Editing a minibinder against a Pseudomonas substrate-binding protein

The target, a transporter substrate-binding domain-containing protein from Pseudomonas: MTGQAAEQLPLYLMEVPPITINQPERKGIVGDVTLEALRRAGFAYQLVVVPSPRALAVVPELRDTLIIPLARLPEREANFTWIAEIVRVERAFYTRARRLGSFAEASGLRSIAVSRGSAGHSILLARGFAPAQIVEVNQGPSALHMVRAGRVDAWYNPVLEAELLQRQEGGLHLVQSELLGSTAQYLACSRRCDRRLVERLAAAVQSMREDGSLERIEAGYPRH

The starting minibinder, 84 residues long: MYELLENVIYIFDLYPDGDEFSDNYLTVEADTYRPEDPDGDIVYYAKIKVFDPKGKEIKASKKDKEMLRDELKKMYGADFDFEF

Predicted starting complex, target first:
């Protein structure tokens, strides 16, 4: 154990079930992988459960502070240190009746809900959607409720989370579009991040790929 | 089944006017501990800090404390109580 092992690394967890969750025995796909990587690398941690917008605003300016799950996007490249890709996340539009087949078809919608701090906002802007078309809402079931109520035309979200939320809420099951938009979800760190911490955690995640434990963790969560 | 002792810091915003789009909010930092004993009532022990929108730590009013207790109970369910 090094002298730094007594120091707890802040681990900012943005909840995006089942990718990340905060339960006593389960932290989601990315959460479980991250905690095992920390154990293998010999680092203690302090879990901080926090809304995405706040974590995204604060973590870049901290030091040696971990953040999960972080979608890797061009506009985020310089704000974070990228340690390891854990999984890829697929996204889709969710509508009341019309099945959308492309971003082009979706671009004709008047309003699309996305979660604040999610990659969805950036993806839609990069695809040429007007800011006025995009309605940011808090993480959780709000977007689902807004589409069901007709307050927005669609919800653009990670499929894993959208399917889980719909099962938990019950009621009208929305129509899923073709899969549109994929992002790599990372274990990342603040802009200022000790090189040794980065190297040891990246190696730990790689060892989990090689010995099958990453796949085993992923298999322990629903995949629709 | 009993639960392992767990220390988790929760950071969330509290909206006194009920409008989650408002710039008038408080940021709450709750440093929580989960007991391991399943035989009794489960009580989370929480140390609470409250901040204004500019990040300055402030002293929560009695009304704010009542809102915080209610919100924390929603977060942890009906089977959990918090001490401030």
């Amino acid at each position: 154990m090094t002298g730094q092992a007594a120091e707890q690394l802040p681990l900012y967890l943005m909840e995006v079930p089942p990718i990340t969750i905060n339960q006593p025995e389960r932290k989601g796909i990315v959460g479980d992988v991250t905690l095992e990587a920390l154990r293998r690398a010999g680092f203690a941690y302090q879990l901080v459960v926090v809304p995405s917008p706040r974590a995204l605003a604060v973590v870049p300016e901290l030091r040696d502070t971990l953040i999960i799950p972080l979608a890797r996007l061009p506009e985020r490249e310089a704000n974070f240190t990228w340690i390891a890709e854990i999984v890829r996340v697929e996204r889709a539009f969710y509508t009341r009746a019309r099945r959308l087949g492309s971003f082009a078809e979706a671009s004709g919608l008047r309003s699309i809900a996305v979660s604040r701090g999610s990659a969805g906002h950036s993806i839609l802007l990069a695809r040429g959607f007007a800011p006025a078309q995009i309605v940011e809402v808090n993480q959780g079931p709000s977007a689902l409720h807004m589409v069901r109520a007709g307050r927005v035309d669609a919800w653009y979200n990670p499929v894993l989370e959208a399917e889980l939320l719909q099962r938990q809420e019950g009621g009208l099951h929305l129509v899923q579009s073709e899969l549109l938009g994929s992002t790599a979800q990372y274990l990342a760190c603040s802009r200022r991040c000790d090189r040794r911490l980065v190297e040891r955690l990246a190696a730990a995640v790689q060892s989990m790929r090689e010995d099958g434990s990453l796949e085993r963790i992923e298999a322990g969560y629903p995949r629709h | 089944m009993y639960e392992l002792l767990e220390n988790v810091i929760y950071i969330f915003d509290l909206y006194p006017d009920g409008d989650e789009f408002s710039d008038n909010y408080l940021t709450v930092e709750a440093d929580t501990y989960r007991p391991e004993d399943p035989d009794g009532d489960i009580v989370y022990y929480a140390k609470i800090k409250v901040f204004d929108p500019k990040g300055k730590e402030i002293k929560a009013s009695k009304k704010d404390k009542e809102m915080l207790r209610d919100e924390l109970k929603k977060m942890y369910g009906a089977d959990f109580d918090f001490e401030f």

The site centres on a target strand, Gln46 to Val50, which pairs with the binder's first strand through the backbones of binder Ile9 and Ile11. Target loops flank this pairing. In one region, target Pro24 and Lys27 meet binder Arg34 and Glu6; in another, target Arg116 and Asn138 meet binder Phe21 and Glu20.

All structures and outcomes here are computed predictions, plausible but untested by experiment. Each candidate is made from, and compared with, the parent sequence, meaning the best design so far.

The first candidate has aspartate in place of Lys62 and serine in place of Met75, both in the binder's helix. Predicted affinity goes up sharply. Position 62 makes no lasting contact, and Ser75 only grazes target Asn22 and Gln23. Elsewhere, binder Ile11 trades target Val48 for Pro51, binder Tyr15 takes over from Glu20 in hydrogen bonding to target Asn138, and Glu20 settles against target Val137. The benefit may be indirect, and neither edit can be credited alone. Both are kept.

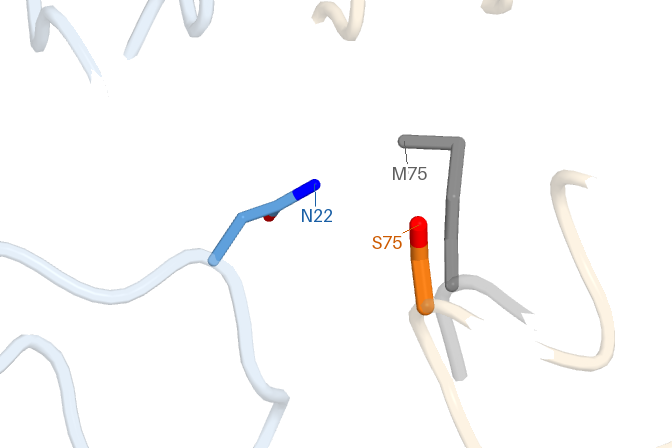
Serine in place of binder Met75 near target Asn22, with the old binder overlaid on the new pose, the old side chain gray, the new orange and the target blue. The close-ups each come from a single predicted structure, whose polar contacts are dashed; some don't hold up in repeat predictions, and the text doesn't count them.

Next come tyrosine in place of Phe51, leucine in place of Asp81 and tyrosine in place of Phe82. This variant of the parent sequence is predicted to be a stronger binder. These positions, in the third and fourth strands, have no steady contact with the target before or after. Binder Glu20 regains its hydrogen bond to target Asn138, though the contacts do not show why. All three edits carry forward.

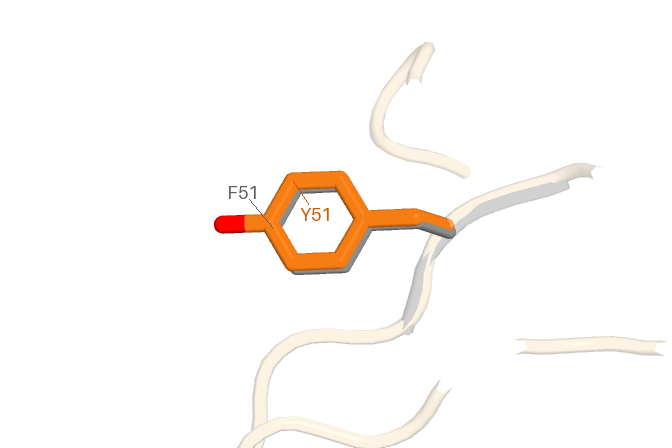
Tyrosine in place of binder Phe51, with no target residue near enough to draw.

Now take aspartate in place of Glu6, aspartate in place of Glu20 and leucine in place of Arg34. Per the model, this probably lowers affinity. The old residues form salt bridges with target Lys27, Arg116 and Glu25 respectively, and all are lost. Asp20 hydrogen bonds to target Ser142 but gives up Val137 and Asn138. Aspartate keeps glutamate's charge on a shorter chain, so reach may matter. The parent sequence stays.

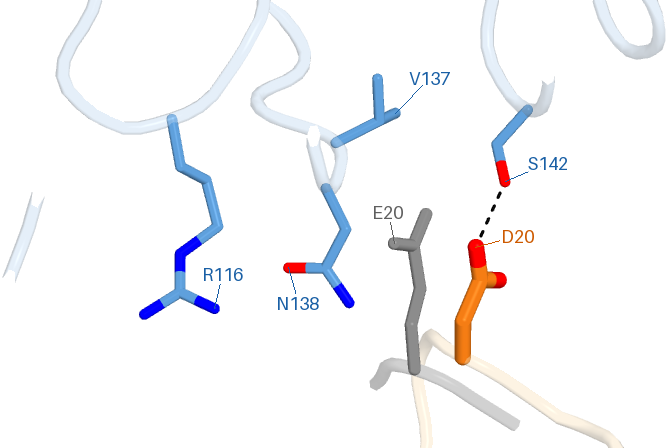
Aspartate in place of binder Glu20, with target Arg116, Val137, Asn138 and Ser142.

The fourth candidate has methionine in place of Ile11, lysine in place of Glu20 and tryptophan in place of Tyr44. Predicted affinity falls steeply. Met11 keeps the strand pairing but loses target Pro51. Lys20 holds target Asn138 only through a backbone hydrogen bond, and its positive charge cannot pair with target Arg116. Trp44, in the third strand, rests on target Pro24 as tyrosine does, so the other two edits are likelier causes. None is kept.

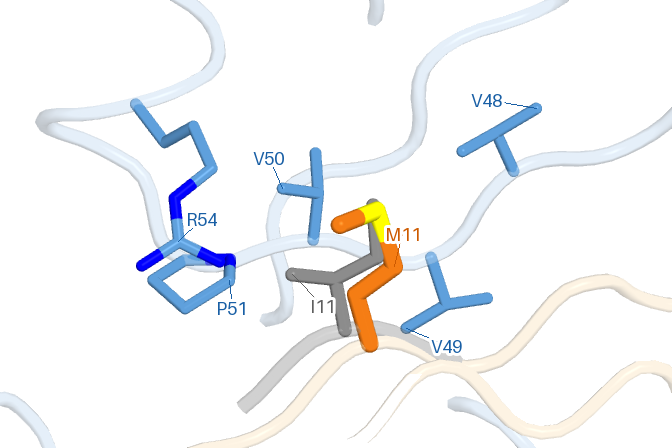
Methionine in place of binder Ile11, with target Val48 to Pro51 and Arg54.

Along the first strand, consider threonine in place of Ile9, leucine in place of Ile11 and tyrosine in place of Phe12. The variant is modelled as a much weaker binder. Backbone pairing survives, and Thr9 hydrogen bonds to target Gln46. However, Leu11 exchanges target Pro51 for Val48 and Arg54, and position 12 loses its faint touch on that proline. Binder Tyr15 and Glu20 also lose contacts, suggesting that the strand's fit affects the following loop. The edits are dropped.

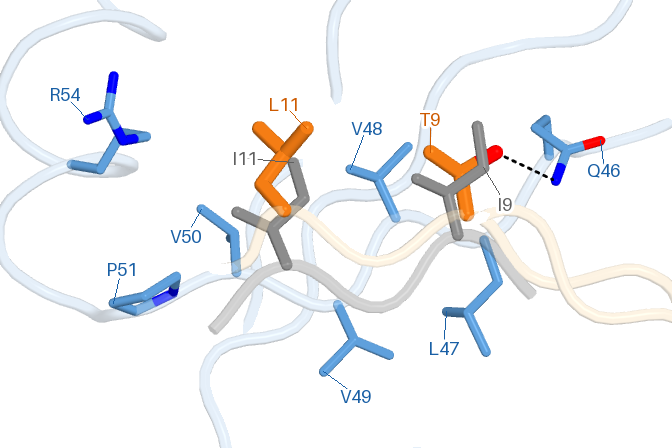
Leucine in place of binder Ile11 and threonine in place of Ile9, with target Gln46 to Pro51 and Arg54.

The sixth candidate has leucine in place of Pro35, in the second strand. According to the model, this probably boosts affinity. Neither residue steadily touches the target, but binder Phe21 gains hydrophobic packing against target Met146, while binder Glu20 loses its hydrogen bond to the side chain of target Asn138. Proline lacks a backbone amide hydrogen and fits strands poorly, so leucine may help the binder's own fold. This becomes the parent sequence.

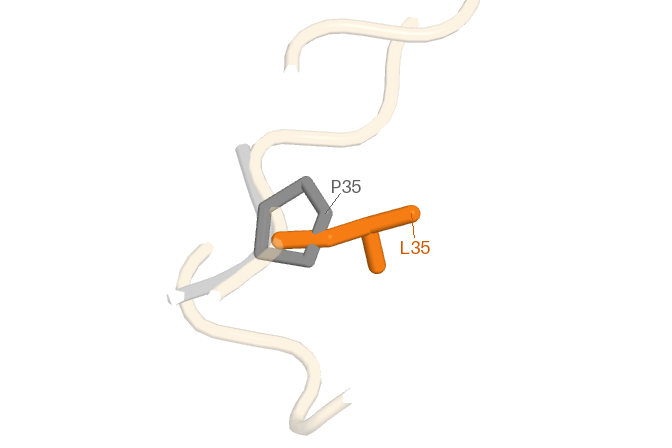
Leucine in place of binder Pro35, with no target residue near enough to draw.

With valine in place of Ile11, predicted affinity stays about the same. Valine preserves the backbone bond to target Val49 and the packing against Val50 and Pro51. Like isoleucine, it branches at the beta carbon, a shape that suits strands and may matter more here than the extra carbon. The parent sequence keeps isoleucine.

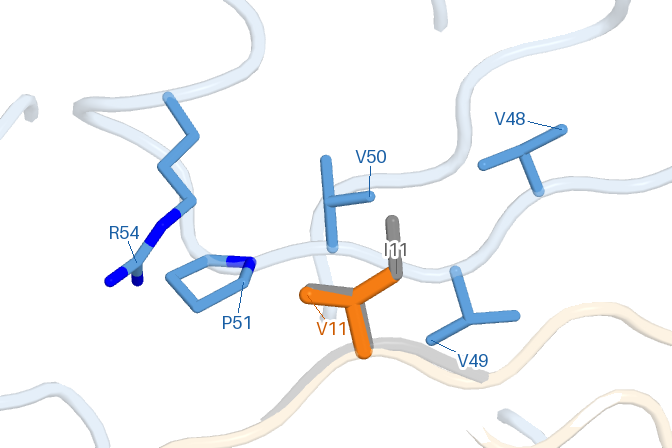
Valine in place of binder Ile11, with target Val48 to Pro51 and Arg54.

The eighth candidate has histidine in place of Glu20, tyrosine in place of Phe21 and threonine in place of Tyr76. It is expected to bind far more weakly than the parent sequence. Whereas Glu20 hydrogen bonds to target Ser142 and the Asn138 backbone, histidine merely brushes Asn138. Tyr21 leaves target Val137 and Met146, perhaps because its hydroxyl suits that nonpolar patch poorly. In the helix, Thr76 loses the hydrogen bond to target Asn22. The causes cannot be separated, and nothing is kept.

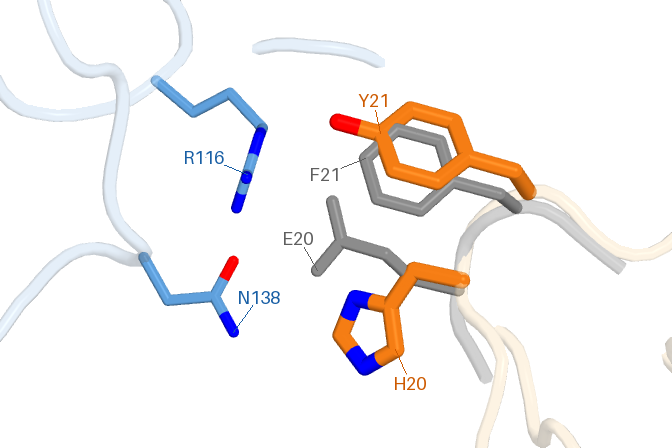
Histidine in place of binder Glu20 and tyrosine in place of Phe21, with target Arg116 and Asn138 and the old binder overlaid on the new pose.

Next are glycine in place of Glu6, methionine in place of Ile11 and leucine in place of Arg34. Per the model, they probably lower affinity greatly. Neither glycine nor leucine carries a charge, and the salt bridges to target Lys27 and Glu25 disappear. Met11 reaches target Val48 and Arg54 but again misses Pro51, while binder Glu20 loses target Val137 and the Asn138 backbone. The parent sequence is unchanged.

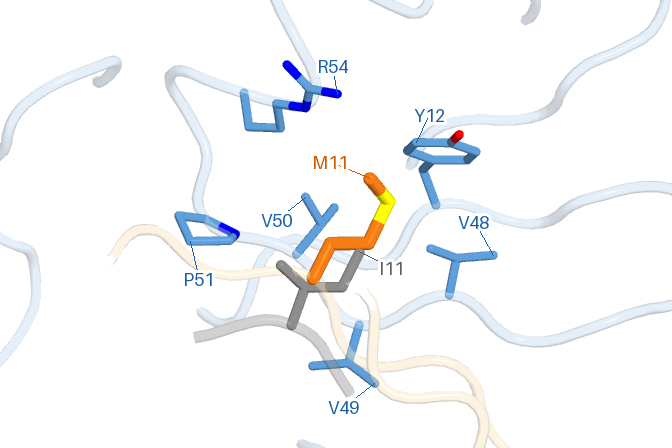
Methionine in place of binder Ile11, with target Tyr12, Val48 to Pro51 and Arg54.

With glycine in place of Glu20, predicted affinity goes down. The pose shifts, leaving Gly20 just skimming target Pro53 and Arg54, and binder Tyr15 and Phe21 lose their partners. New contacts, from binder Ser22 and Tyr25 to target Arg54 and from binder Ser75 to target Glu15, do not compensate. This edit isolates position 20 and suggests that glutamate anchors its loop, although glycine's flexibility may contribute. Glutamate stays.

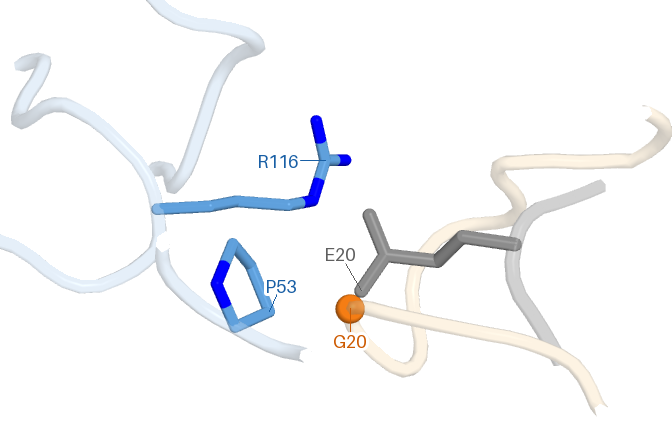
Glycine in place of binder Glu20, with target Pro53 and Arg116 and the old binder overlaid on the new pose.

The eleventh candidate has aspartate in place of Glu20 and isoleucine in place of Ala78. It is computed to be a much weaker binder. Asp20 contacts target Asn138 but misses its backbone, Val137 and Ser142, again suggesting insufficient reach. Loop position 78 stays clear of the target, while nearby binder Tyr76 switches its hydrogen bond from target Asn22 to Glu15. Either edit could contribute, and both are discarded.

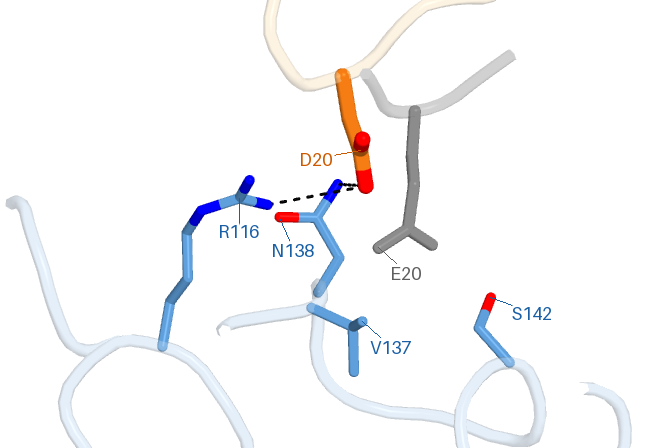
Aspartate in place of binder Glu20, with target Arg116, Val137, Asn138 and Ser142.

Now put glutamine in place of Glu6. In the model, this probably leaves affinity about where it is. The salt bridge to target Lys27 gives way to a hydrogen bond with the backbone of target Pro24. A neutral polar side chain of equal length apparently serves as well. The parent sequence retains Glu6.

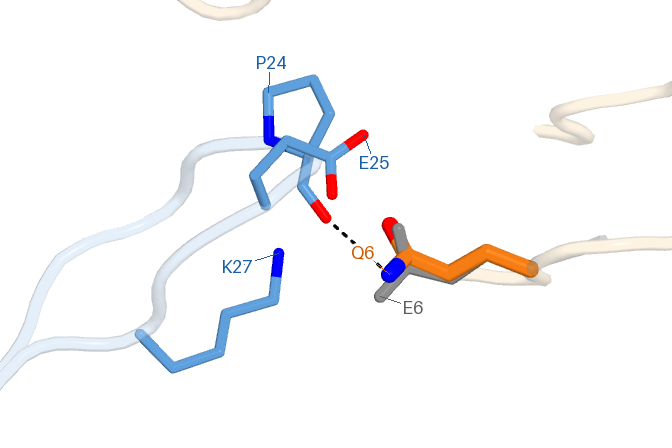
Glutamine in place of binder Glu6, with target Pro24, Glu25 and Lys27.

The thirteenth candidate has threonine in place of Ile9, valine in place of Tyr10 and leucine in place of Ile11. Predicted affinity drops. The strands still pair, and Val10 lies against target Val49 as tyrosine does. But Thr9 loses target Gln46, and Leu11 swaps target Pro51 for Arg54. Binder Glu20 and Phe21 lose target Val137 and Met146 respectively, another hint that strand and loop are coupled. These edits are set aside.

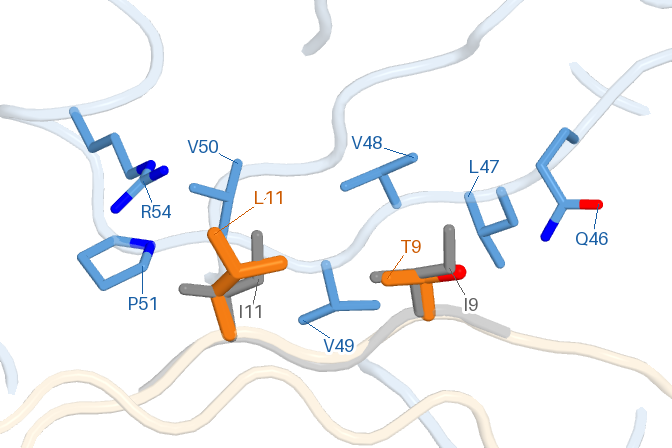
Leucine in place of binder Ile11 and threonine in place of Ile9, with target Gln46 to Pro51 and Arg54.

Consider tryptophan in place of Tyr10, threonine in place of Glu20 and leucine in place of Phe21. This variant is predicted to be a weaker binder. Trp10 still meets target Val49. Thr20 rests against target Asn138 without glutamate's hydrogen bonds, and Leu21 leaves target Val137 and Met146, only grazing Arg116 and Glu136. The smaller loop residues are the likelier cause. The parent sequence stands.

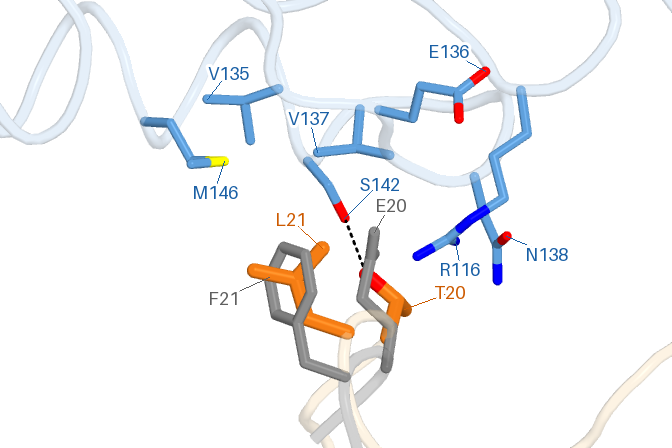
Threonine in place of binder Glu20 and leucine in place of Phe21, with target Arg116, Val135 to Asn138, Ser142 and Met146.

The fifteenth candidate has leucine in place of Asn7 and lysine in place of Val8, both in the first strand. Per the model, this probably lowers affinity sharply. Leu7 gains a backbone hydrogen bond to target Gln46. Lys8 keeps target Leu47 and hydrogen bonds to Asn22, but loses Val49 and brings positive charge near target Lys27, whose salt bridge with binder Glu6 breaks. Repulsion and lost packing plausibly explain the result. Neither edit is kept.

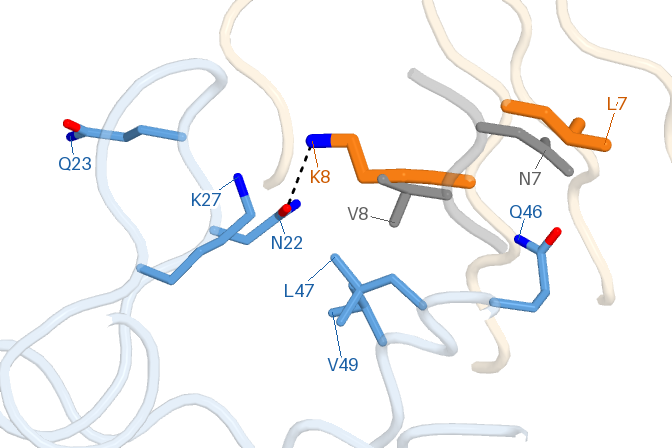
Lysine in place of binder Val8 and leucine in place of Asn7, with target Asn22, Gln23, Lys27, Gln46, Leu47 and Val49.

The best design is the sixth candidate, predicted to bind far better than the start, with a confidently modelled interface. It carries Leu35, Tyr51, Asp62, Ser75, Leu81 and Tyr82, none of which makes a firm target contact, so their benefit is presumably indirect.

Its sequence: MYELLENVIYIFDLYPDGDEFSDNYLTVEADTYRLEDPDGDIVYYAKIKVYDPKGKEIKASDKDKEMLRDELKKSYGADFLYEF

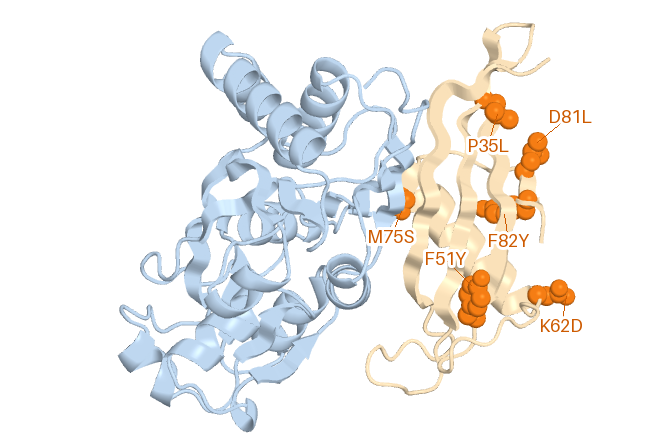
The final complex, with the target pale blue, the binder pale orange and side chains that differ from the start as orange spheres.

The predictions favor a binder strand paired with target Leu47 and Val49, with nonpolar valine at binder position 8, isoleucine at 9, and beta-branched isoleucine or valine at 11 to reach target Val50 and Pro51. In the binder's loop, they favor Tyr15 against target Asn138, glutamate at 20 to span target Ser142 and the Asn138 backbone, and phenylalanine at 21 against target Val137 and Met146. On the other flank, they favor glutamate or glutamine at binder position 6, binder Arg34 beside target Glu25, and binder Tyr76 beside target Asn22. They disfavor glycine at binder position 20. On evidence from combined edits only, they also argue against the other replacements tried there, lysine at 8, threonine at 9, leucine or methionine at 11, tyrosine or leucine at 21, and losing the salt bridges at 6 and 34 together.